# Fitting a minibinder to a MEDS domain surface

A surface that mixes greasy and polar side chains poses a chemical problem. A binder gains by shielding hydrocarbon from water, but pays for any amide or charge that it buries without a partner. The site here, on a MEDS domain-containing protein from Steroidobacteraceae, is such a mixture, with leucine, valine, methionine and aromatic rings lying among glutamines, arginines and aspartates. All the structures and outcomes described are computed predictions, and none comes from an experiment.

Target sequence: MSNSAHIVHFFRSDEEYVRAAGYFLREGLEAHETCVAVATAEHHRQLDRYLRESGLDPDLLSAEYRYVPLQAEQMLPTFFDAQAGIDQDRFHRQFNQLVIQAASRGQPVRLFGEMVSLLAEQGRPALAIQLEELWNELSRQHSFSLFCAYKVSPFTENPRYRKLLHSIHSHVVCEGA

Starting minibinder, 79 residues: RLTERERIRRRALAYRLFFQFLFFFPDPEEFFRRLGVREAAAELVRRLARGGASGMPSLSDEDIELLLQFFEDLFERNR

Structure prediction before any mutation:
């Protein structure tokens, strides 16, 4: 595997989501890593609260180029279309640039994302798998830790998809709650 | 005059919008060439995009406001 961790987490509630994703982000921020969070607007509000309750100021961290909150709902449609699927070339152009900029501080990069969950929730689990594979392709070109979150659903509880997701991520250590 | 907290928030927003801009336009020179834009804000964006960590400038509050105006105009017009 690359020198990057690729964690998958399945959450049943926003409380579980925030505890796991918040810990992943907090751990990176406290270690002075650059953390990118691609989350829904609602989850960003909850993550901000978690970070503030942990003694971190997300506004200050963003002003220091250490924390990059991005909206999953705005990002996904730029390289995904309901009819055409995922535009792989656009994915690579966009995320190569994002990671280059996140790495520009010279510190390790953490990337948290839930766009895979949005695809699965739209009834597109095969595209969620494709996006996970694109994440792995990106990690062969760049060094970063990756945390992907999925809301528990019939897709994530389907044994075939669960096995496939674990095969994509199976050697990644989960570091949070 | 902005309070220190407001200055931090404005700078945080500018950097978030910068990352969002680069995500939507990963080749900013292609974007600027297509629109023919040579504004002071565009030059700040180029400088920030080129510089990486070692070239990340100490942007003044005025620079941050120019960036914010540019990004807010761009993203509001293209919503």
């Amino acid at each position: 595997m690359s020198n990057s961790a690729h964690i998958v987490h399945f959450f049943r509630s926003d409380e579980e989501y925030v505890r796991a994703a918040g810990y992943f982000l907090r751990e990176g921020l406290e270690a002075h890593e650059t953390c990118v969070a691609v989350a829904t607007a609602e989850h960003h509000r909850q993550l901000d609260r978690y970070l503030r309750e942990s003694g971190l100021d997300p506004d200050l961290l963003s002003a220091e180029y250490r924390y990059v909150p991005l909206q999953a709902e705005q990002m996904l449609p730029t390289f995904f279309d309901a009819q055409a699927g995922i535009d792989q070339d656009r994915f690579h152009r966009q995320f190569n640039q994002l990671v280059i900029q996140a790495a520009s501080r010279g510190q390790p990069v953490r990337l948290f994302g839930e766009m895979v969950s949005l695809l699965a929730e739209q009834g597109r689990p095969a595209l969620a798998i494709q996006l996970e594979e694109l994440w792995n392709e990106l990690s062969r070109q760049h060094s970063f830790s990756l945390f992907c979150a999925y809301k528990v659903s019939p897709f994530t509880e389907n044994p075939r998809y669960r096995k496939l997701l674990h095969s994509i991520h199976s050697h990644v250590v989960c570091e949070g709650a | 005059r902005l309070t220190e907290r407001e200055r931090i928030r404005r700078r945080a927003l500018a950097y978030r919008l910068f990352f969002q801009f680069l995500f939507f336009f990963p080749d900013p020179e292609e974007f600027f060439r297509r629109l023919g834009v040579r504004e002071a804000a565009a030059e700040l964006v180029r400088r920030l995009a080129r510089g990486g960590a070692s070239g990340m400038p100490s942007l003044s509050d005025e620079d941050i406001e120019l960036l914010l105006q540019f990004f807010e105009d761009l993203f509001e017009r293209n919503r």

The binder lays its first helix across the site. The early turns meet target D59 through A63, the middle faces target Y65, V68 and Q101, and the far end reaches target M75, T78 and Q94. Each candidate makes one or more swaps in the binder and is compared with the working design, the best sequence up to that point.

## Along the first helix

The candidate A12->G/F18->W/L22->D ranks far worse than the starting design. Before the swaps, binder A12 sits against target D59, S62 and A63, binder F18 against target Q101, and binder L22 against target Q97 and Q101. Afterwards the binder cannot be placed reliably, so there are no new contacts to read. Glycine can loosen a helix, tryptophan needs room and aspartate is costly to bury, and any of these could be responsible.

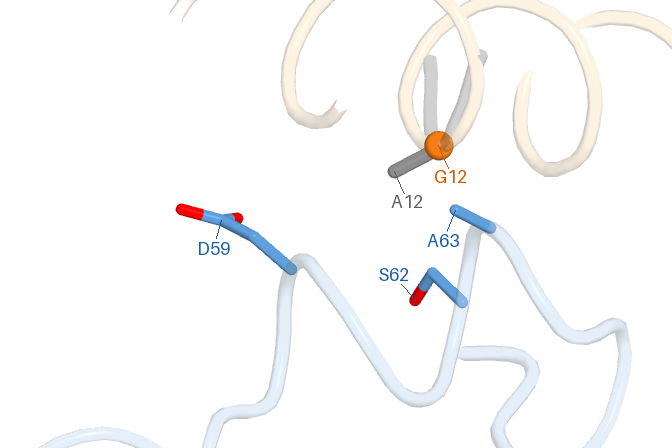
The A12->G swap beside target D59, S62 and A63, with the old side chain in gray, the new in orange and target residues in blue. In every panel, a dashed line is a polar contact in that particular model; a bond that most other predictions lack is treated as absent in the text.

With A12->S alone, predicted binding is reduced. The serine makes a hydrogen bond to target S62 and still touches target A63, but it loses target D59, and binder F18 comes away from target Q101. A new hydrogen bond need not be a net gain, since both partners give up water to form it. Alanine's stronger preference for a helix may be worth more here.

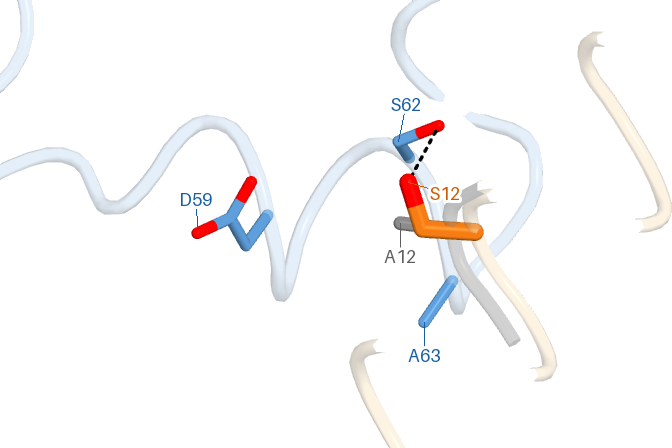
The A12->S swap with target D59, S62 and A63.

Combining Y15->R/Q20->L/M56->F greatly reduces predicted binding. In the working design, binder Y15 rests on target A63 and Y65, binder M56 also meets that tyrosine, and binder Q20 only grazes target L70 and Q74. The candidate has no dependable modelled arrangement. Altering both of those neighbours of target Y65 may be disruptive, but the effects cannot be separated.

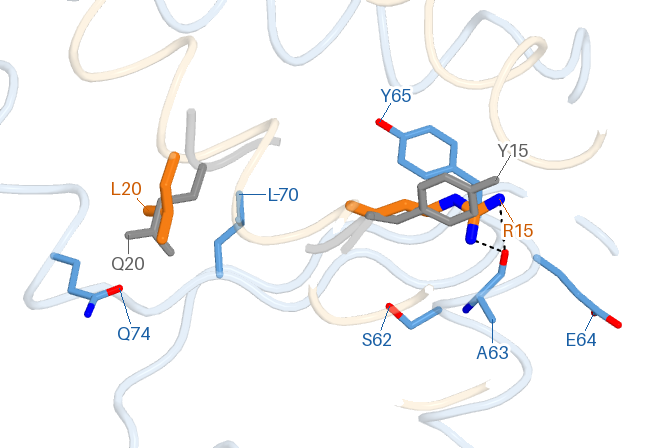
The Y15->R and Q20->L swaps near target S62, A63, E64, Y65, L70 and Q74.

L22->N leaves predicted binding essentially unchanged. Leucine lies against target Q97 and Q101, whereas the polar asparagine hardly reaches them, and binder P26 also loses target R93. The leucine's packing on these glutamines therefore seems to contribute little. A tie does not replace the working design, so L22 stays.

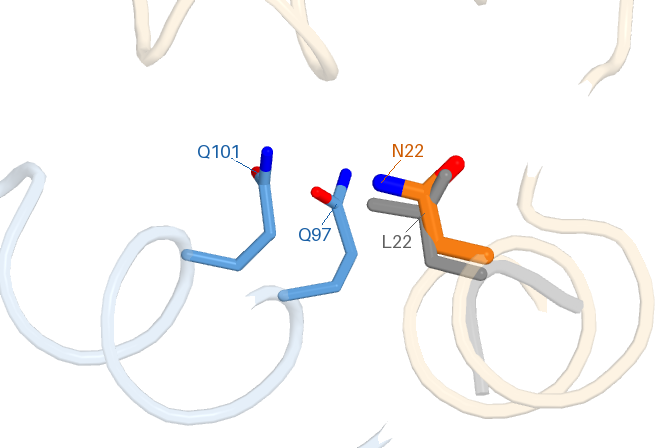
The L22->N swap facing target Q97 and Q101.

The Y15->W candidate ranks about the same as the working design. Tryptophan keeps the contacts with target A63 and Y65 and adds a hydrogen bond to the A63 backbone. There appears to be room for a larger ring, but the extra surface and bond bring no evident benefit, and the swap is not kept.

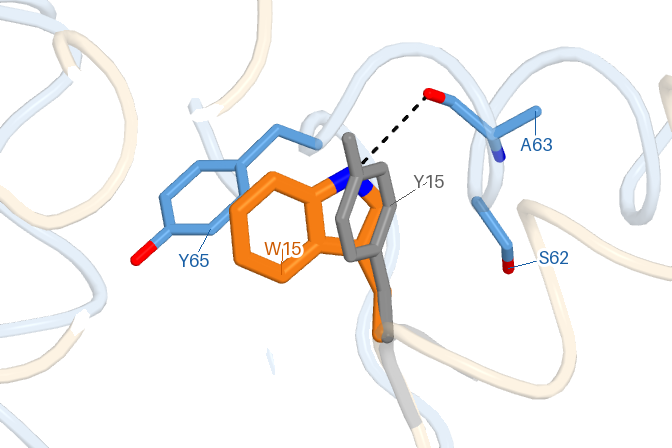
The Y15->W swap beside target S62, A63 and Y65.

## The hydrophobic surface from target V68 to F95

After F23->L, predicted binding is about unchanged. The phenylalanine contacts target M75, T78, F79, Q94 and F95, with a backbone hydrogen bond to Q94. Leucine retains target M75 and F95, and the backbone bond goes to target R90 instead. A smaller nonpolar side chain seems sufficient here, although the working design keeps F23 at this step.

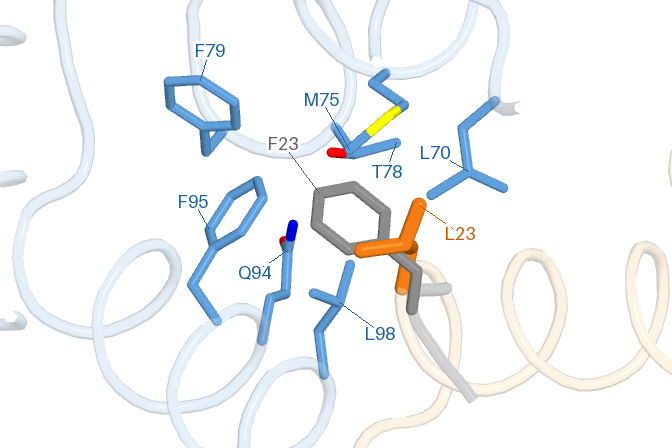
The F23->L swap among target L70, M75, T78, F79, Q94, F95 and L98.

One helical turn earlier, F19->L ranks far worse. The ring of binder F19 spans target Y65, V68, L98, Q101 and A102. Leucine reaches only V68 and Q101 of that group, and binder Y15 loses target A63. The likely explanation is that this largely nonpolar hollow needs a broad side chain to fill it. The same substitution can thus have very different costs at nearby positions.

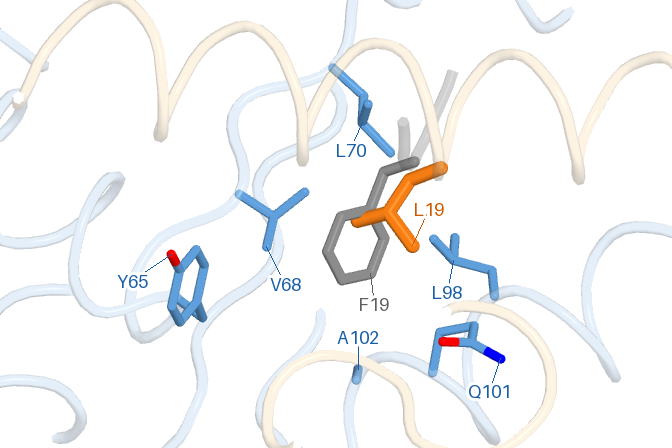
The F19->L swap surrounded by target Y65, V68, L70, L98, Q101 and A102.

## The edge at target A63 and the supporting helices

Predicted binding is sharply reduced by A12->W. Tryptophan still touches target D59 and S62 but gives up target A63. Farther away, binder F19 loses target A102, while binder L48 gains a backbone hydrogen bond to target Q101 and binder P57 meets target R105. These scattered changes suggest that the bulky ring disturbs the seating of the helix where a methyl group fits closely.

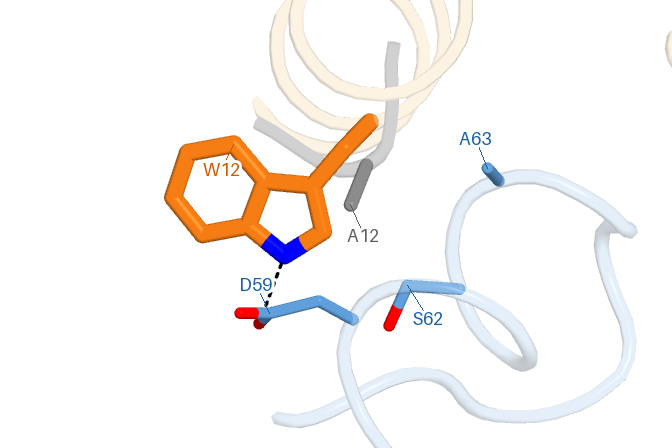
The A12->W swap against target D59, S62 and A63.

In the binder's second helix, L35->G ranks far worse. Neither residue has a lasting contact with the target, yet the binder shifts. Binder A12 and Y15 lose target A63, and binder F19 loses target Y65. In exchange, binder R11 bonds to the backbone of target A63 and meets target Y65, and binder Y15 reaches target V68. Leucine probably supports the binder's own fold, which flexible glycine, lacking a side chain, would do poorly.

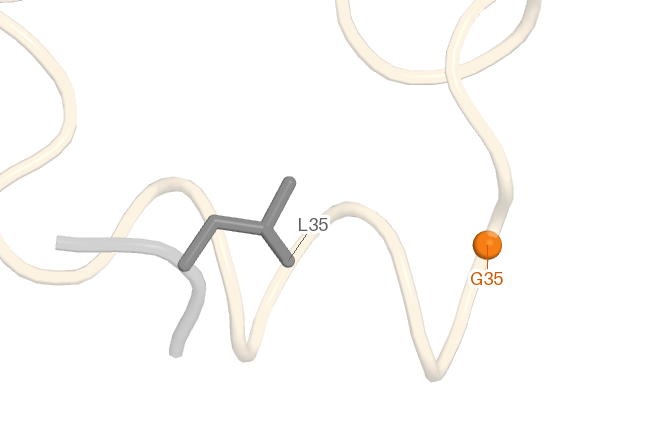
The L35->G swap, with the old binder laid onto the new pose and no target residue near enough to draw.

The Y15->I candidate ranks better and becomes the working design. Tyrosine touches target A63 and Y65, while isoleucine keeps only Y65, so the contacts alone do not explain the gain. A compact aliphatic group may sit more comfortably against the target's ring, although the tolerance of tryptophan argues against simple crowding.

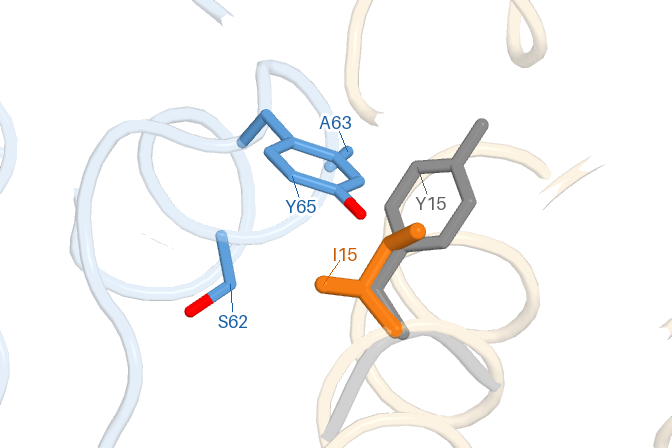
The Y15->I swap next to target S62, A63 and Y65.

On this new background, G51->A leaves predicted binding about where it was. Neither glycine nor alanine at this position in the binder's third helix engages the target consistently. Alanine generally favors a helix, but no advantage shows here, and G51 remains.

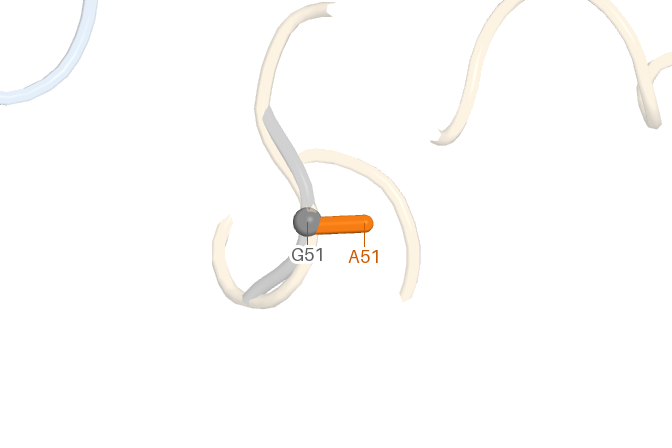
The G51->A swap, with no target residue within drawing range.

## The face along target R90 to Q101

Together, R16->K/F23->V/A49->I improve predicted binding, and all three swaps enter the working design. Lysine keeps the arginine's contact with target P69, and isoleucine keeps the alanine's backbone hydrogen bond to target Q101. Valine retains target M75 and Q94, including the backbone bond, and touches target T78 in place of F79 and F95.

Nearby, binder F19 gains target L70, binder Q20 gains target M75, and binder L22 forms a backbone hydrogen bond to target Q97. A smaller residue at position 23 may let the helix settle closer. Leucine there was neutral, however, and no swap in this trio is tested alone, so the credit belongs to the combination.

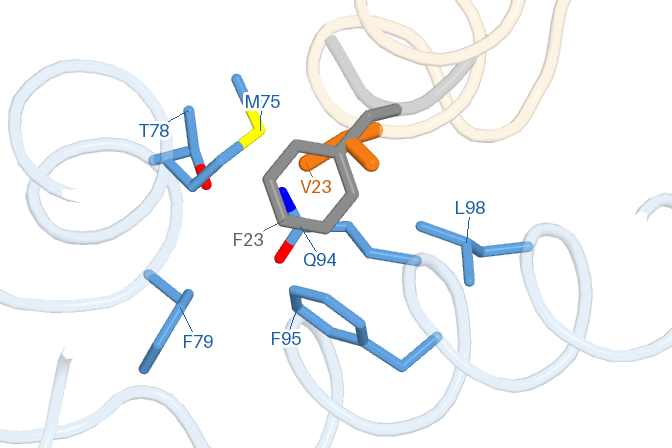
The F23->V swap with target M75, T78, F79, Q94, F95 and L98.

P28->Q ranks level with the working design. The proline, in the binder's second helix, only brushes target Q97, and glutamine makes a hydrogen bond to it. Meanwhile binder L22 loses its backbone bond to that same residue, and binder F19 loses target L70. The gain and losses may cancel, and the swap is not carried forward.

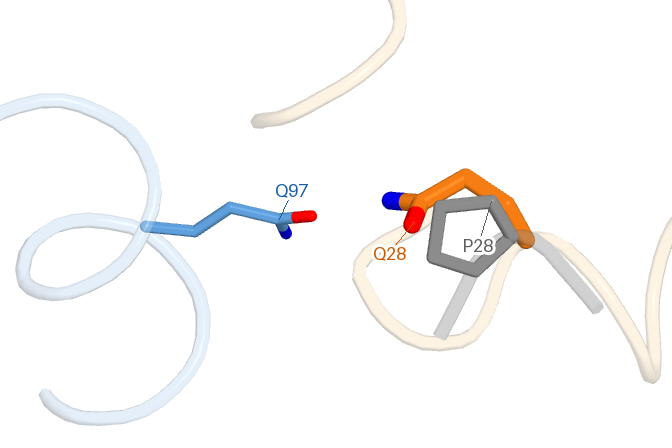
The P28->Q swap beside target Q97.

With F18->H/Q20->E/P26->E, predicted binding is greatly reduced. Beforehand, binder F18 lies on target Q101, binder Q20 on target M75, and binder P26 on target R90, R93 and Q94. No trustworthy placement emerges for the candidate. Glutamate near arginines might look attractive, but removing proline frees the loop, and a charge beside the target's methionine may be costly. Which swap matters most is unresolved.

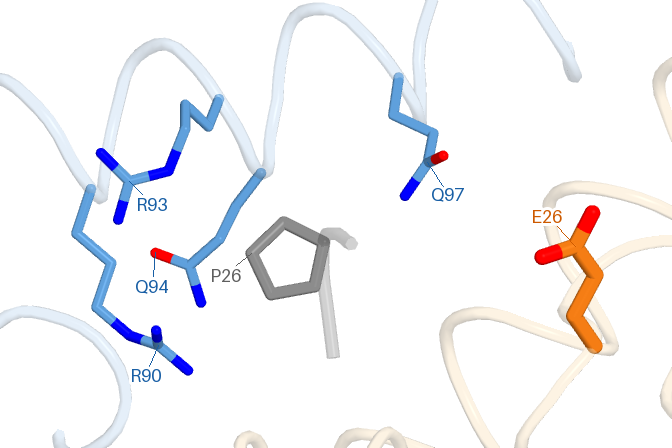
The P26->E swap, with the variant laid onto the earlier design's pose, near target R90, R93, Q94 and Q97.

The candidate R9->Y/F19->V/F25->T ranks far worse. Binder R9 forms a salt bridge with target D59, which tyrosine scarcely touches. Valine at position 19 keeps target Y65 and V68 but loses target L70, L98, Q101 and A102, and threonine drops the faint contact of binder F25 with target Q97. Binder F18, Q20 and L22 also lose interactions, though binder I15 gains target A63. Given the earlier leucine result, shrinking F19 is a likely cause, and the lost salt bridge may add to it.

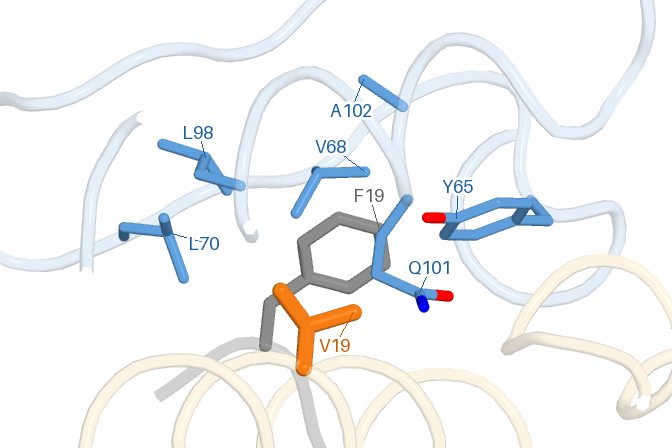
The F19->V swap among target Y65, V68, L70, L98, Q101 and A102.

F18->I/V23->T/F24->L ranks worse. Isoleucine loses the contact with target Q101. Threonine keeps target M75 but lets go of target T78 and Q94. Leucine retains a backbone hydrogen bond to target R90 without the ring's packing on target Q74, M75 and T78. Binder Q20, L22 and P26 lose interactions too. Thinner nonpolar coverage plausibly explains the decline, though no single swap can be blamed.

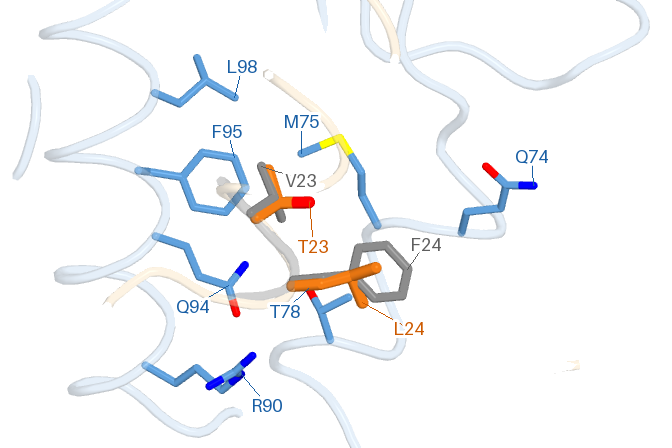
The V23->T and F24->L swaps with target Q74, M75, T78, R90, Q94, F95 and L98.

## The rim of the interface and the helix behind it

Predicted binding is effectively unchanged by L48->V. Both side chains, in the binder's third helix, merely skim target Q101. Binder V23 and A53 gain packing against target F95 and S104, respectively, while binder L22 loses its bond to target Q97, binder P26 loses target R90 and binder M56 loses target Y65. These adjustments appear to balance, and L48 stays.

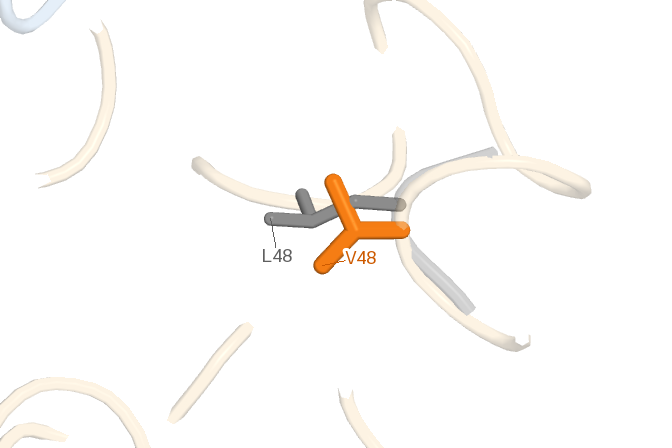
The L48->V swap, with no target residue close enough to be shown.

The L35->Y candidate ranks about the same and is not adopted. Like leucine, tyrosine makes no persistent target contact, and the only loss is the backbone bond from binder L22 to target Q97. Set beside the glycine result, this suggests that position 35 needs a substantial side chain but can accept different shapes.

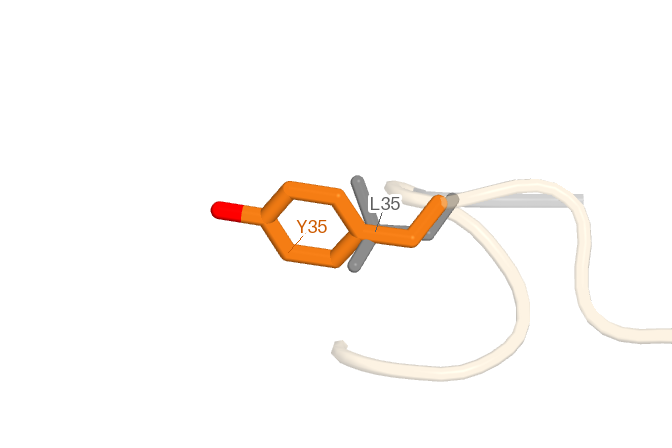
The L35->Y swap, with no target residue near enough to appear.

## The whole interface

The best design overall carries Y15->I/R16->K/F23->V/A49->I. It ranks better than the starting design, and its interface is predicted with confidence.

Final sequence: RLTERERIRRRALAIKLFFQFLVFFPDPEEFFRRLGVREAAAELVRRLIRGGASGMPSLSDEDIELLLQFFEDLFERNR

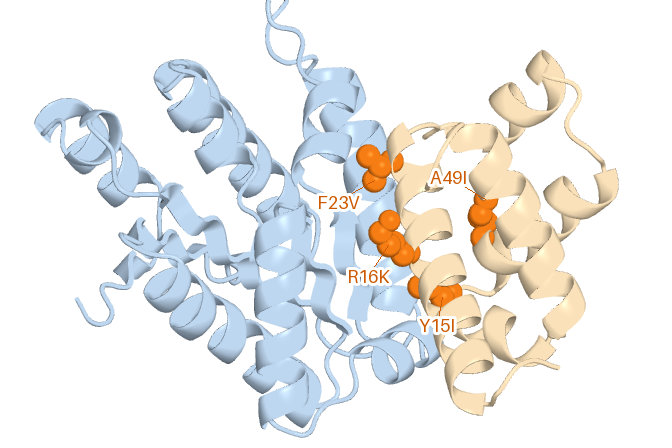
The whole final complex, with the target in pale blue, the binder in pale orange and side chains that differ from the start as orange spheres.

The predictions favor a helix anchored by phenylalanine at binder position 19, filling the hollow formed by target Y65, V68, L70, L98, Q101 and A102. They favor alanine at position 12, close against target D59 and S62, and isoleucine at position 15, beside target Y65. Near target M75, binder position 23 accepts nonpolar side chains of several sizes, with valine in the best combination. That design also keeps binder F18, F24, P26 and the salt bridge from binder R9 to target D59, although their individual importance is untested.

The changes to avoid, by these predictions, are shrinking binder F19, putting bulk or a hydroxyl at position 12, and placing glycine at position 35 behind the interface. Combinations that bring new charges onto the contact face also fare badly. Extra hydrogen bonds from single swaps at positions 12, 15 and 28 bring no improvement, so predicted binding at this site seems to depend more on close nonpolar fit and a well-supported helix.